Researcher: The target is a MarR family EPS-associated transcriptional regulator from unclassified Candidatus Omnitrophota: MTEQPQKEETLFIFKELEANPNTTQRDLSIRLNISLGKTNYLLRELILKGFIKARNFTSNPGKLKKFHYLLTEEGLEEKFRLLQHFLLRKETEYNKLKQELEHSLNGKV

The starting design is a 75-residue minibinder: SVEERLERLYRELLELAEEVIREYPSDRAAIEEFERRAGEMIAEAEAAGLDRDDLLSVGGTAWLAFIEALEKARQ

Predicted complex (target, then binder):
């Protein structure tokens, strides 16, 4: 429902796929601590938006296909936008805490 | 066996993918129809006793195979 948790999950997926293209949906589900169904949904959305693609590497006919996930150029650009978003958010949080600490220290004088 | 039932479902989902790609020239329409009909097949399989996590894995894999086939068909 909220867009902020989905942005965090998306950035995590991009980072994980960059580090390990062999990551499975089940691996992502466990590492994100979300359901397999939600992981399926997120991956489908990212594929449909063009941010990731899946490539089949199976050679056995009649068996379930195996896929690697790869970031597209558009996905890499979106990853940078997400990094900028979260960096700005962290900077804001840091400044708020710094201001609160400074206020407390001034009050002790 | 459970494995045989899941493999049969997977093959049926691949047959659906071929049918939908042929029947729907628009990518959006093909994706929507595949997801609708695949969802019905998955729901029927769950009602018939197959495990939800296994079905999510089979359905997810079939969806990826469908997207791959769709891309090839539209080249």
């Amino acid at each position: 429902m909220t867009e902020q948790p989905q942005k965090e999950e998306t950035l995590f997926i991009f980072k994980e796929l960059e580090a390990n293209p062999n990551t499975t949906q089940r691996d992502l589900s466990i590492r994100l601590n979300i359901s397999l169904g939600k992981t399926n949904y997120l991956l489908r959305e990212l594929i449909l938006k063009g941010f990731i693609k899946a490539r089949n590497f199976t050679s056995n006919p009649g068996k379930l296909k195996k896929f690697h996930y790869l970031l597209t150029e558009e996905g890499l650009e979106e990853k940078f936008r997400l990094l900028q978003h979260f960096l700005l958010r962290k900077e804001t949080e840091y400044n708020k805490l710094k201001q609160e600490l400074e206020h407390s220290l001034n009050g002790k004088v | 066996s459970v494995e045989e039932r899941l493999e049969r479902l997977y093959r049926e989902l691949l047959e659906l993918a071929e049918e939908v790609i042929r029947e729907y020239p628009s990518d959006r329409a093909a994706i929507e129809e595949f997801e609708r009909r695949a969802g019905e097949m998955i729901a029927e399989a769950e009602a018939a006793g197959l495990d939800r996590d296994d079905l999510l894995s089979v359905g997810g894999t079939a969806w990826l195979a469908f997207i791959e086939a769709l891309e090839k068909a539209r080249q």

Where do they meet?

Modeller: Mostly along binder helix 3, which lies against the target's helical residues Arg26, Leu36, Arg44, Ile47 and Leu48 and its strand residues Ala54, Phe67 and Tyr69. All structures and binding changes here are computed predictions, not observations.

Researcher: The first round is L64S+A65T, in helix 3. Binder Leu64 rests against target Ala54, Phe67 and Tyr69, while Ala65 grazes target Lys65 and Phe67. What happens?

Modeller: It ranks worse than the start, with no reliable pose. Serine is probably too small and polar to cover that hydrophobic patch, though Thr65 may contribute.

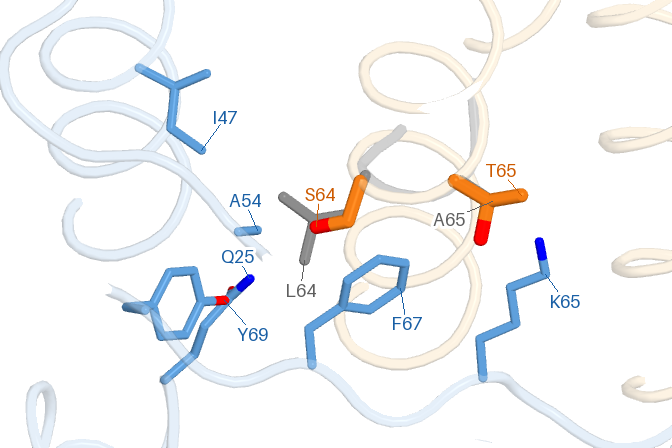
L64S+A65T overlaid on the earlier pose, with old side chains gray, new ones orange and target residues, including Ala54, Phe67 and Tyr69, blue. Throughout, dashed lines are the polar contacts of just the one model drawn; a bond that most other predictions lack is treated as absent in the text.

Researcher: And V58R+G60E? Binder Val58 brushes target Leu64, and Gly60 just reaches target Gln25 and Asn40.

Modeller: The pair is predicted to be very harmful. The binder cannot be placed confidently, perhaps because long, charged side chains are costly to bury here.

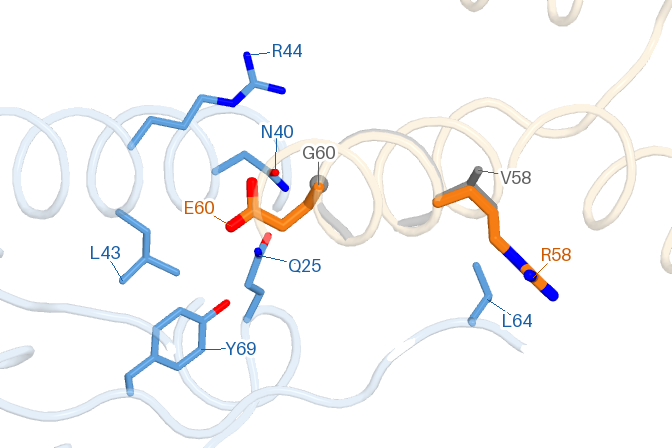
V58R+G60E on the earlier pose, near target Gln25, Asn40 and Leu64.

Researcher: What about I31F+S57A? Ile31, in binder helix 2, skims target Leu48, and Ser57 hydrogen-bonds to target Arg26.

Modeller: That ranks far worse, and its pose is uncertain. Alanine cannot make the side-chain hydrogen bond, and phenylalanine may crowd the interface edge. Either could be responsible.

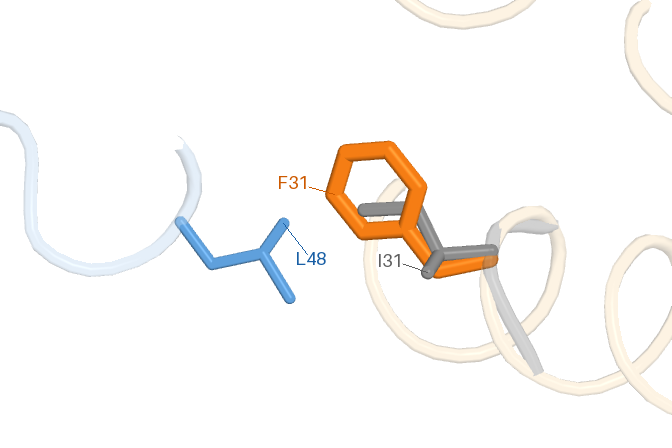
I31F on the earlier pose, beside target Leu48.

Researcher: Next is T61F+W63F. Binder Thr61 contacts target Leu64 and Lys65, and Trp63 covers target Arg44, Ile47 and Leu48.

Modeller: It is predicted to bind much more weakly, and no dependable pose emerges. Plausibly a ring is too bulky at 61, or covers less surface than tryptophan at 63.

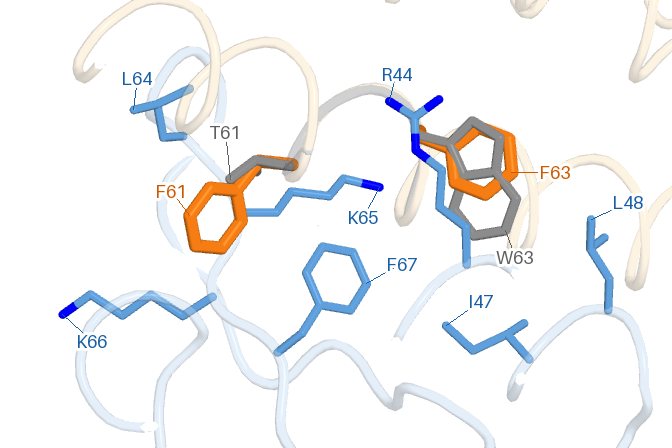
T61F+W63F on the earlier pose, with target Arg44, Ile47, Leu48 and Lys65.

Researcher: How does A48G+L56V fare? Binder Ala48 has no lasting target contact, and Leu56 lies on target Leu36 and Gly37.

Modeller: It ranks better and becomes the incumbent, the design that further swaps build on. Val56 keeps both contacts and adds target Asn40, while Gly48 stays out of the interface. The shorter, branched valine may fit more snugly, though its effect is not isolated.

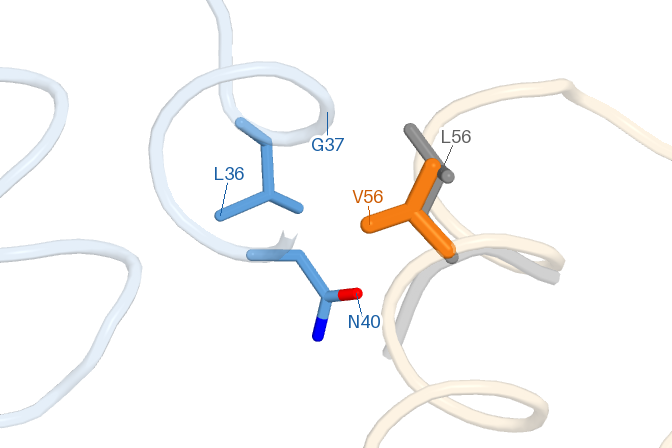
L56V with target Leu36, Gly37 and Asn40.

Researcher: Then I31A+D53Q? Binder Ile31 lightly touches target Leu48, and Asp53 leans on target Leu36.

Modeller: This ranks far worse than the incumbent. Without a trustworthy pose, contacts cannot explain it. Trimming Ile31 might loosen the binder's own helix packing.

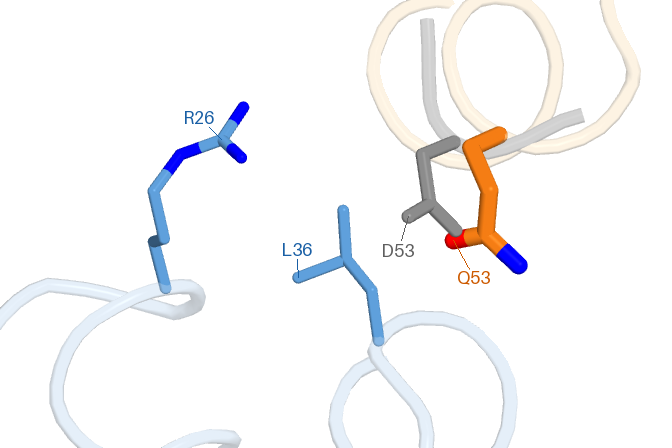
D53Q with target Arg26 and Leu36.

Researcher: What of E46L+S57D? Binder Glu46 makes no steady contact, and Ser57 now only grazes target Arg26 and Leu36.

Modeller: The pair is predicted to improve binding, so both swaps carry forward. Asp57 forms a salt bridge with target Arg26, as does binder Asp54, while Leu46 stays off the target. Matching acids to that arginine is the likeliest reason, although an indirect effect of Leu46 is possible.

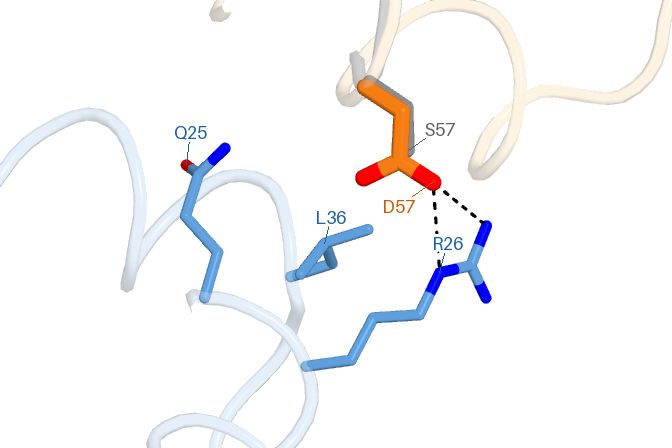
S57D with target Gln25, Arg26 and Leu36.

Researcher: Consider Y10R+D53E. Tyr10, in binder helix 1, touches target Leu64 and hydrogen-bonds to the backbone of target Lys65. Asp53 still meets target Leu36.

Modeller: Binding is predicted to be severely impaired, and the binder's placement is unresolved. Arginine may be unwelcome near the target's lysine-rich loop, or the longer acid may fit poorly.

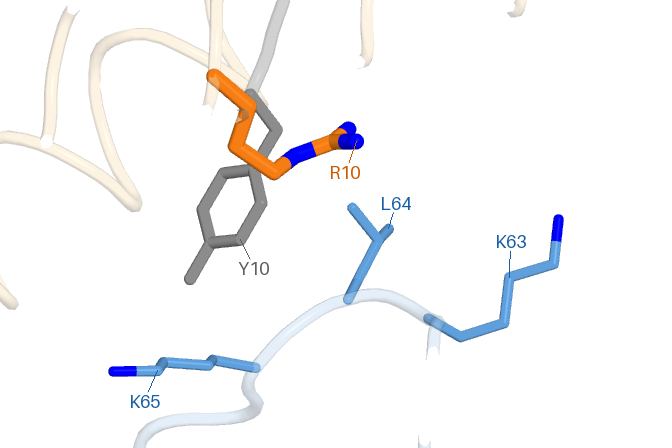
Y10R with target Lys63, Leu64 and Lys65.

Researcher: And Y10W+G60Y? Binder Tyr10 has those same contacts, and Gly60 now brushes target Asn40 and Arg44.

Modeller: It ranks far worse. Trp10 lies on target Leu64 and Lys65 without the backbone hydrogen bond. Tyr60 reaches target Gln25, Leu43 and Arg44 and hydrogen-bonds to Tyr69. Meanwhile binder Glu35 loses its salt bridge to target Arg44, Val56 leaves target Gly37, and binder Leu64 leaves target Tyr69. The new contacts seem to come at the expense of existing ones.

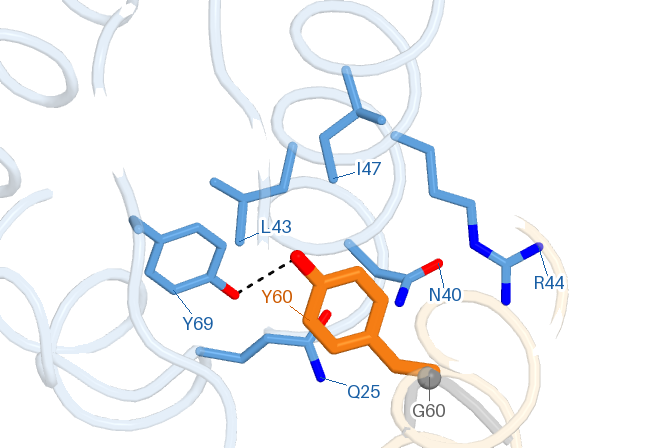
G60Y with target Gln25, Leu43, Arg44 and Tyr69.

Researcher: What about D53Y+G60F? Binder Asp53 sits on target Leu36, and Gly60 has only those faint contacts.

Modeller: This is predicted to bind more tightly and becomes the incumbent. Tyr53 lies against target Arg26 and Leu36, and Phe60 nestles among target Arg44, Ile47, Ala54, Phe67 and Tyr69. The pose shifts: binder Val56 trades target Gly37 for Gln25, and the binder's Tyr10 hydrogen bond and Asp54 salt bridge disappear. Phenylalanine probably fills a hydrophobic hollow with no hydroxyl to accommodate. Still, Phe60 and Tyr60 come with different partner swaps, so the comparison is imperfect.

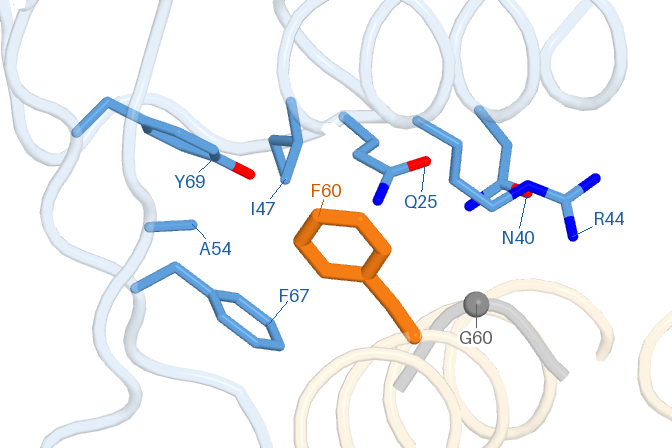
G60F with target Arg44, Ile47, Ala54, Phe67 and Tyr69.

Researcher: Next is E3S+E35K. Binder Glu3 lies against target Lys63 in a salt bridge, and Glu35 pairs with target Arg44.

Modeller: Together they are predicted to be very harmful. Ser3 has no stable contact, and Lys35 pairs with target Glu45 instead. Binder Phe60 gains target Leu43, and target Ile47 passes from binder Trp63 to binder Leu64. The new bridge apparently cannot compensate for removing acids that face a positively charged surface.

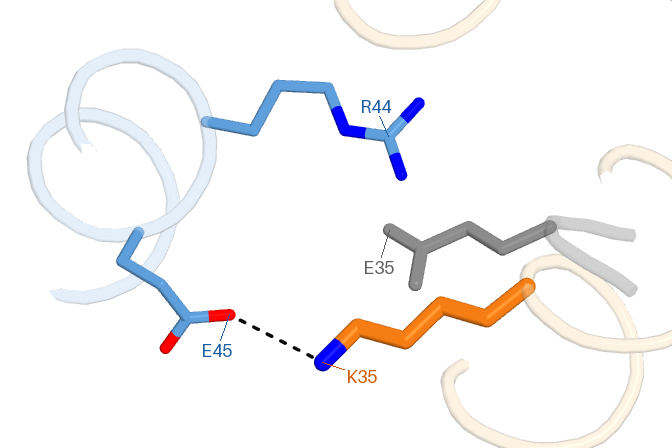
E35K with target Arg44 and Glu45.

Researcher: How about R52L+Y53W? Binder Arg52 skims target Leu36, and Tyr53 covers target Arg26 and Leu36.

Modeller: It ranks far worse. Both new residues keep the same neighbours, and binder Val56 loses target Gln25. So small a contact change does not explain the drop.

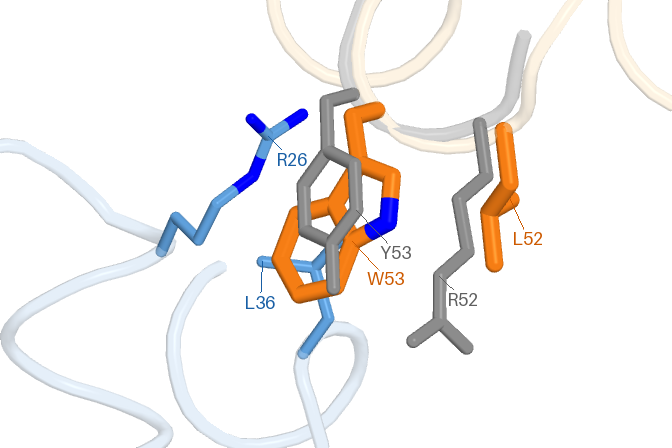
R52L+Y53W with target Arg26 and Leu36.

Researcher: And E7Q+E35N? Binder Glu7 grazes target Asn60 and Gly62, while Glu35 bridges to target Arg44.

Modeller: The pair is predicted to be harmless, ranking about the same, and the incumbent stays. Gln7 has no persistent contact, and Asn35 only brushes target Arg44. That salt bridge therefore looks dispensable, suggesting that E3S+E35K suffers from losing Glu3 or from placing a positive charge at 35.

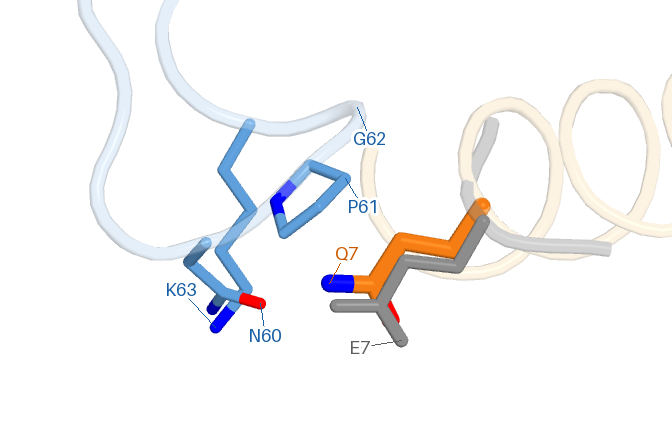
E7Q with target Asn60, Pro61, Gly62 and Lys63.

Researcher: What does Y53D+L64F do? Binder Tyr53 contacts target Arg26 and Leu36, and binder Leu64 contacts target Ala54 and Phe67.

Modeller: It is predicted to bind far more weakly. Asp53 forms a salt bridge with target Arg26 and still meets Leu36, and Phe64 keeps leucine's partners. However, binder Phe60 trades target Ala54 for Gln25, Val56 loses that glutamine, and Glu35 loses its bridge. The larger residue at 64 may displace Phe60, or the ring at 53 may be missed.

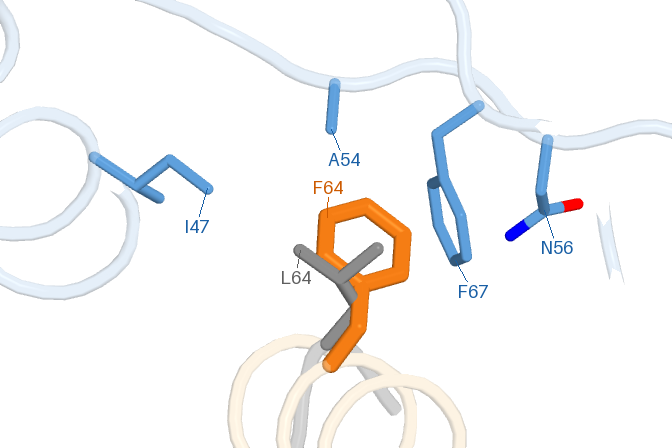
L64F with target Ile47, Ala54, Asn56 and Phe67.

Researcher: Then E3D+E7L? Binder Glu3 pairs with target Lys63, and Glu7 just reaches target Asn60 and Gly62.

Modeller: That ranks worse. Asp3 hardly reaches target Lys63, and Leu7 only brushes target Pro61. Aspartate keeps the charge but seems too short for the salt bridge, though Leu7 could also cost something.

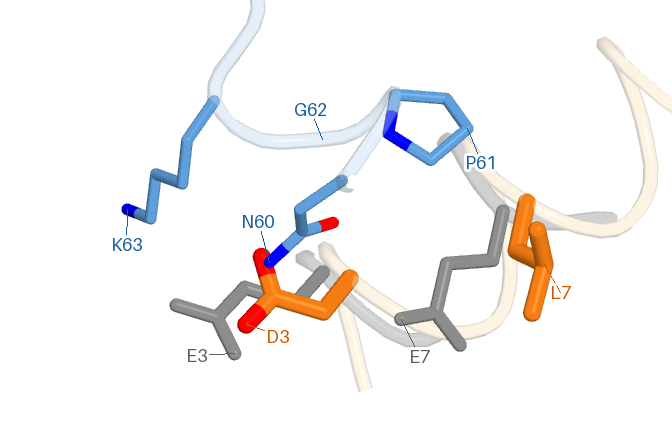
E3D+E7L with target Asn60, Pro61, Gly62 and Lys63.

Researcher: And E3D+I67W? Binder Glu3 has that same bridge, and Ile67 lightly touches target Leu48.

Modeller: These swaps are predicted to impair binding greatly, leaving no credible pose. Since E3D also appears in the milder previous round, crowding by tryptophan is a plausible extra penalty.

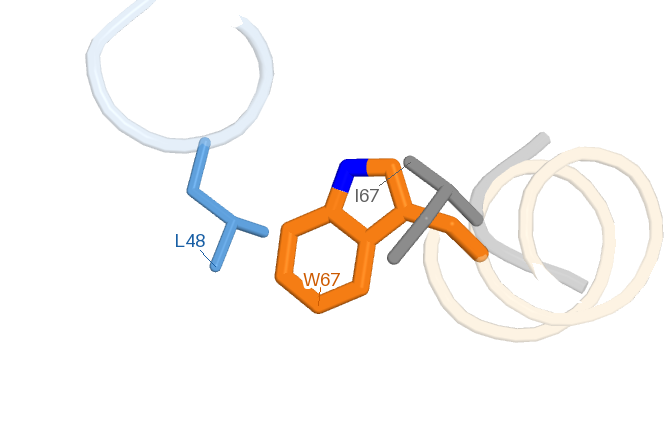
I67W beside target Leu48.

Researcher: What about E7Y+T61V? Binder Glu7 skims target Asn60 and Gly62, and Thr61 now hydrogen-bonds to target Asn56.

Modeller: It ranks worse. Tyr7 grazes target Asn60, and Val61 rests on target Phe67. Valine resembles threonine in shape but lacks its hydroxyl, so the lost hydrogen bond is a likely cause, with Tyr7 not excluded.

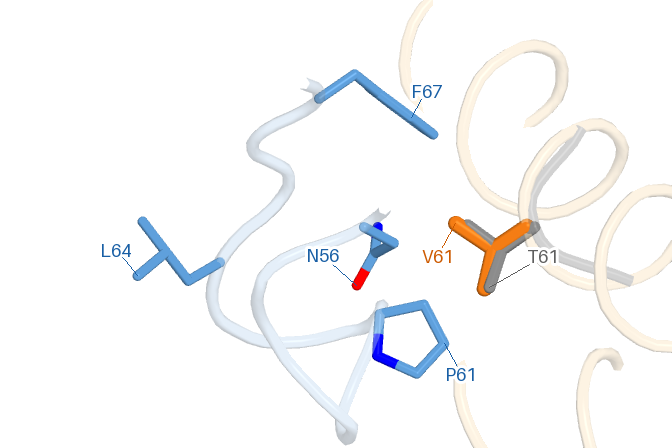
T61V with target Asn56 and Phe67.

Researcher: Which design comes out best overall?

Modeller: The incumbent, carrying E46L+A48G+D53Y+L56V+S57D+G60F. It ranks far better than the start, and its predicted interface is confident. Its sequence is: SVEERLERLYRELLELAEEVIREYPSDRAAIEEFERRAGEMIAEALAGGLDRYDLVDVGFTAWLAFIEALEKARQ

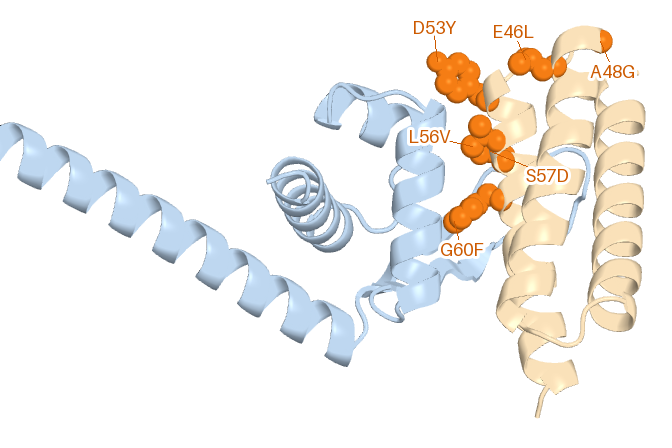
The whole final complex, with the target pale blue, the binder pale orange and side chains that differ from the start as orange spheres.

Researcher: So what does this target want from a binder?

Modeller: The predictions favor a hydrophobic face on binder helix 3. Phe60 sits between the target's Arg44 and Ile47 on one side and its Ala54, Phe67 and Tyr69 on the other. Binder Trp63 covers target Arg44, Ile47 and Leu48, and binder Leu64 covers target Ala54 and Phe67. An aromatic Tyr53 and a compact Val56 extend that face over target Leu36.

Around it, they favor polar groups with enough reach: Thr61 to hydrogen-bond with target Asn56, and Glu3 to pair with target Lys63. Binder Asp57 suits the basic surroundings, first bridging to target Arg26 and finally lying against target Lys65. Binder Tyr10 ends up on target Pro61, while the Glu35 bridge appears optional.

They disfavor positive charge at binder positions 10 and 35, long charged residues at 58 and 60, serine at 64, and bulkier replacements for Tyr53, Thr61, Leu64 or Ile67. Because every round pairs its swaps, each of these preferences remains an inference.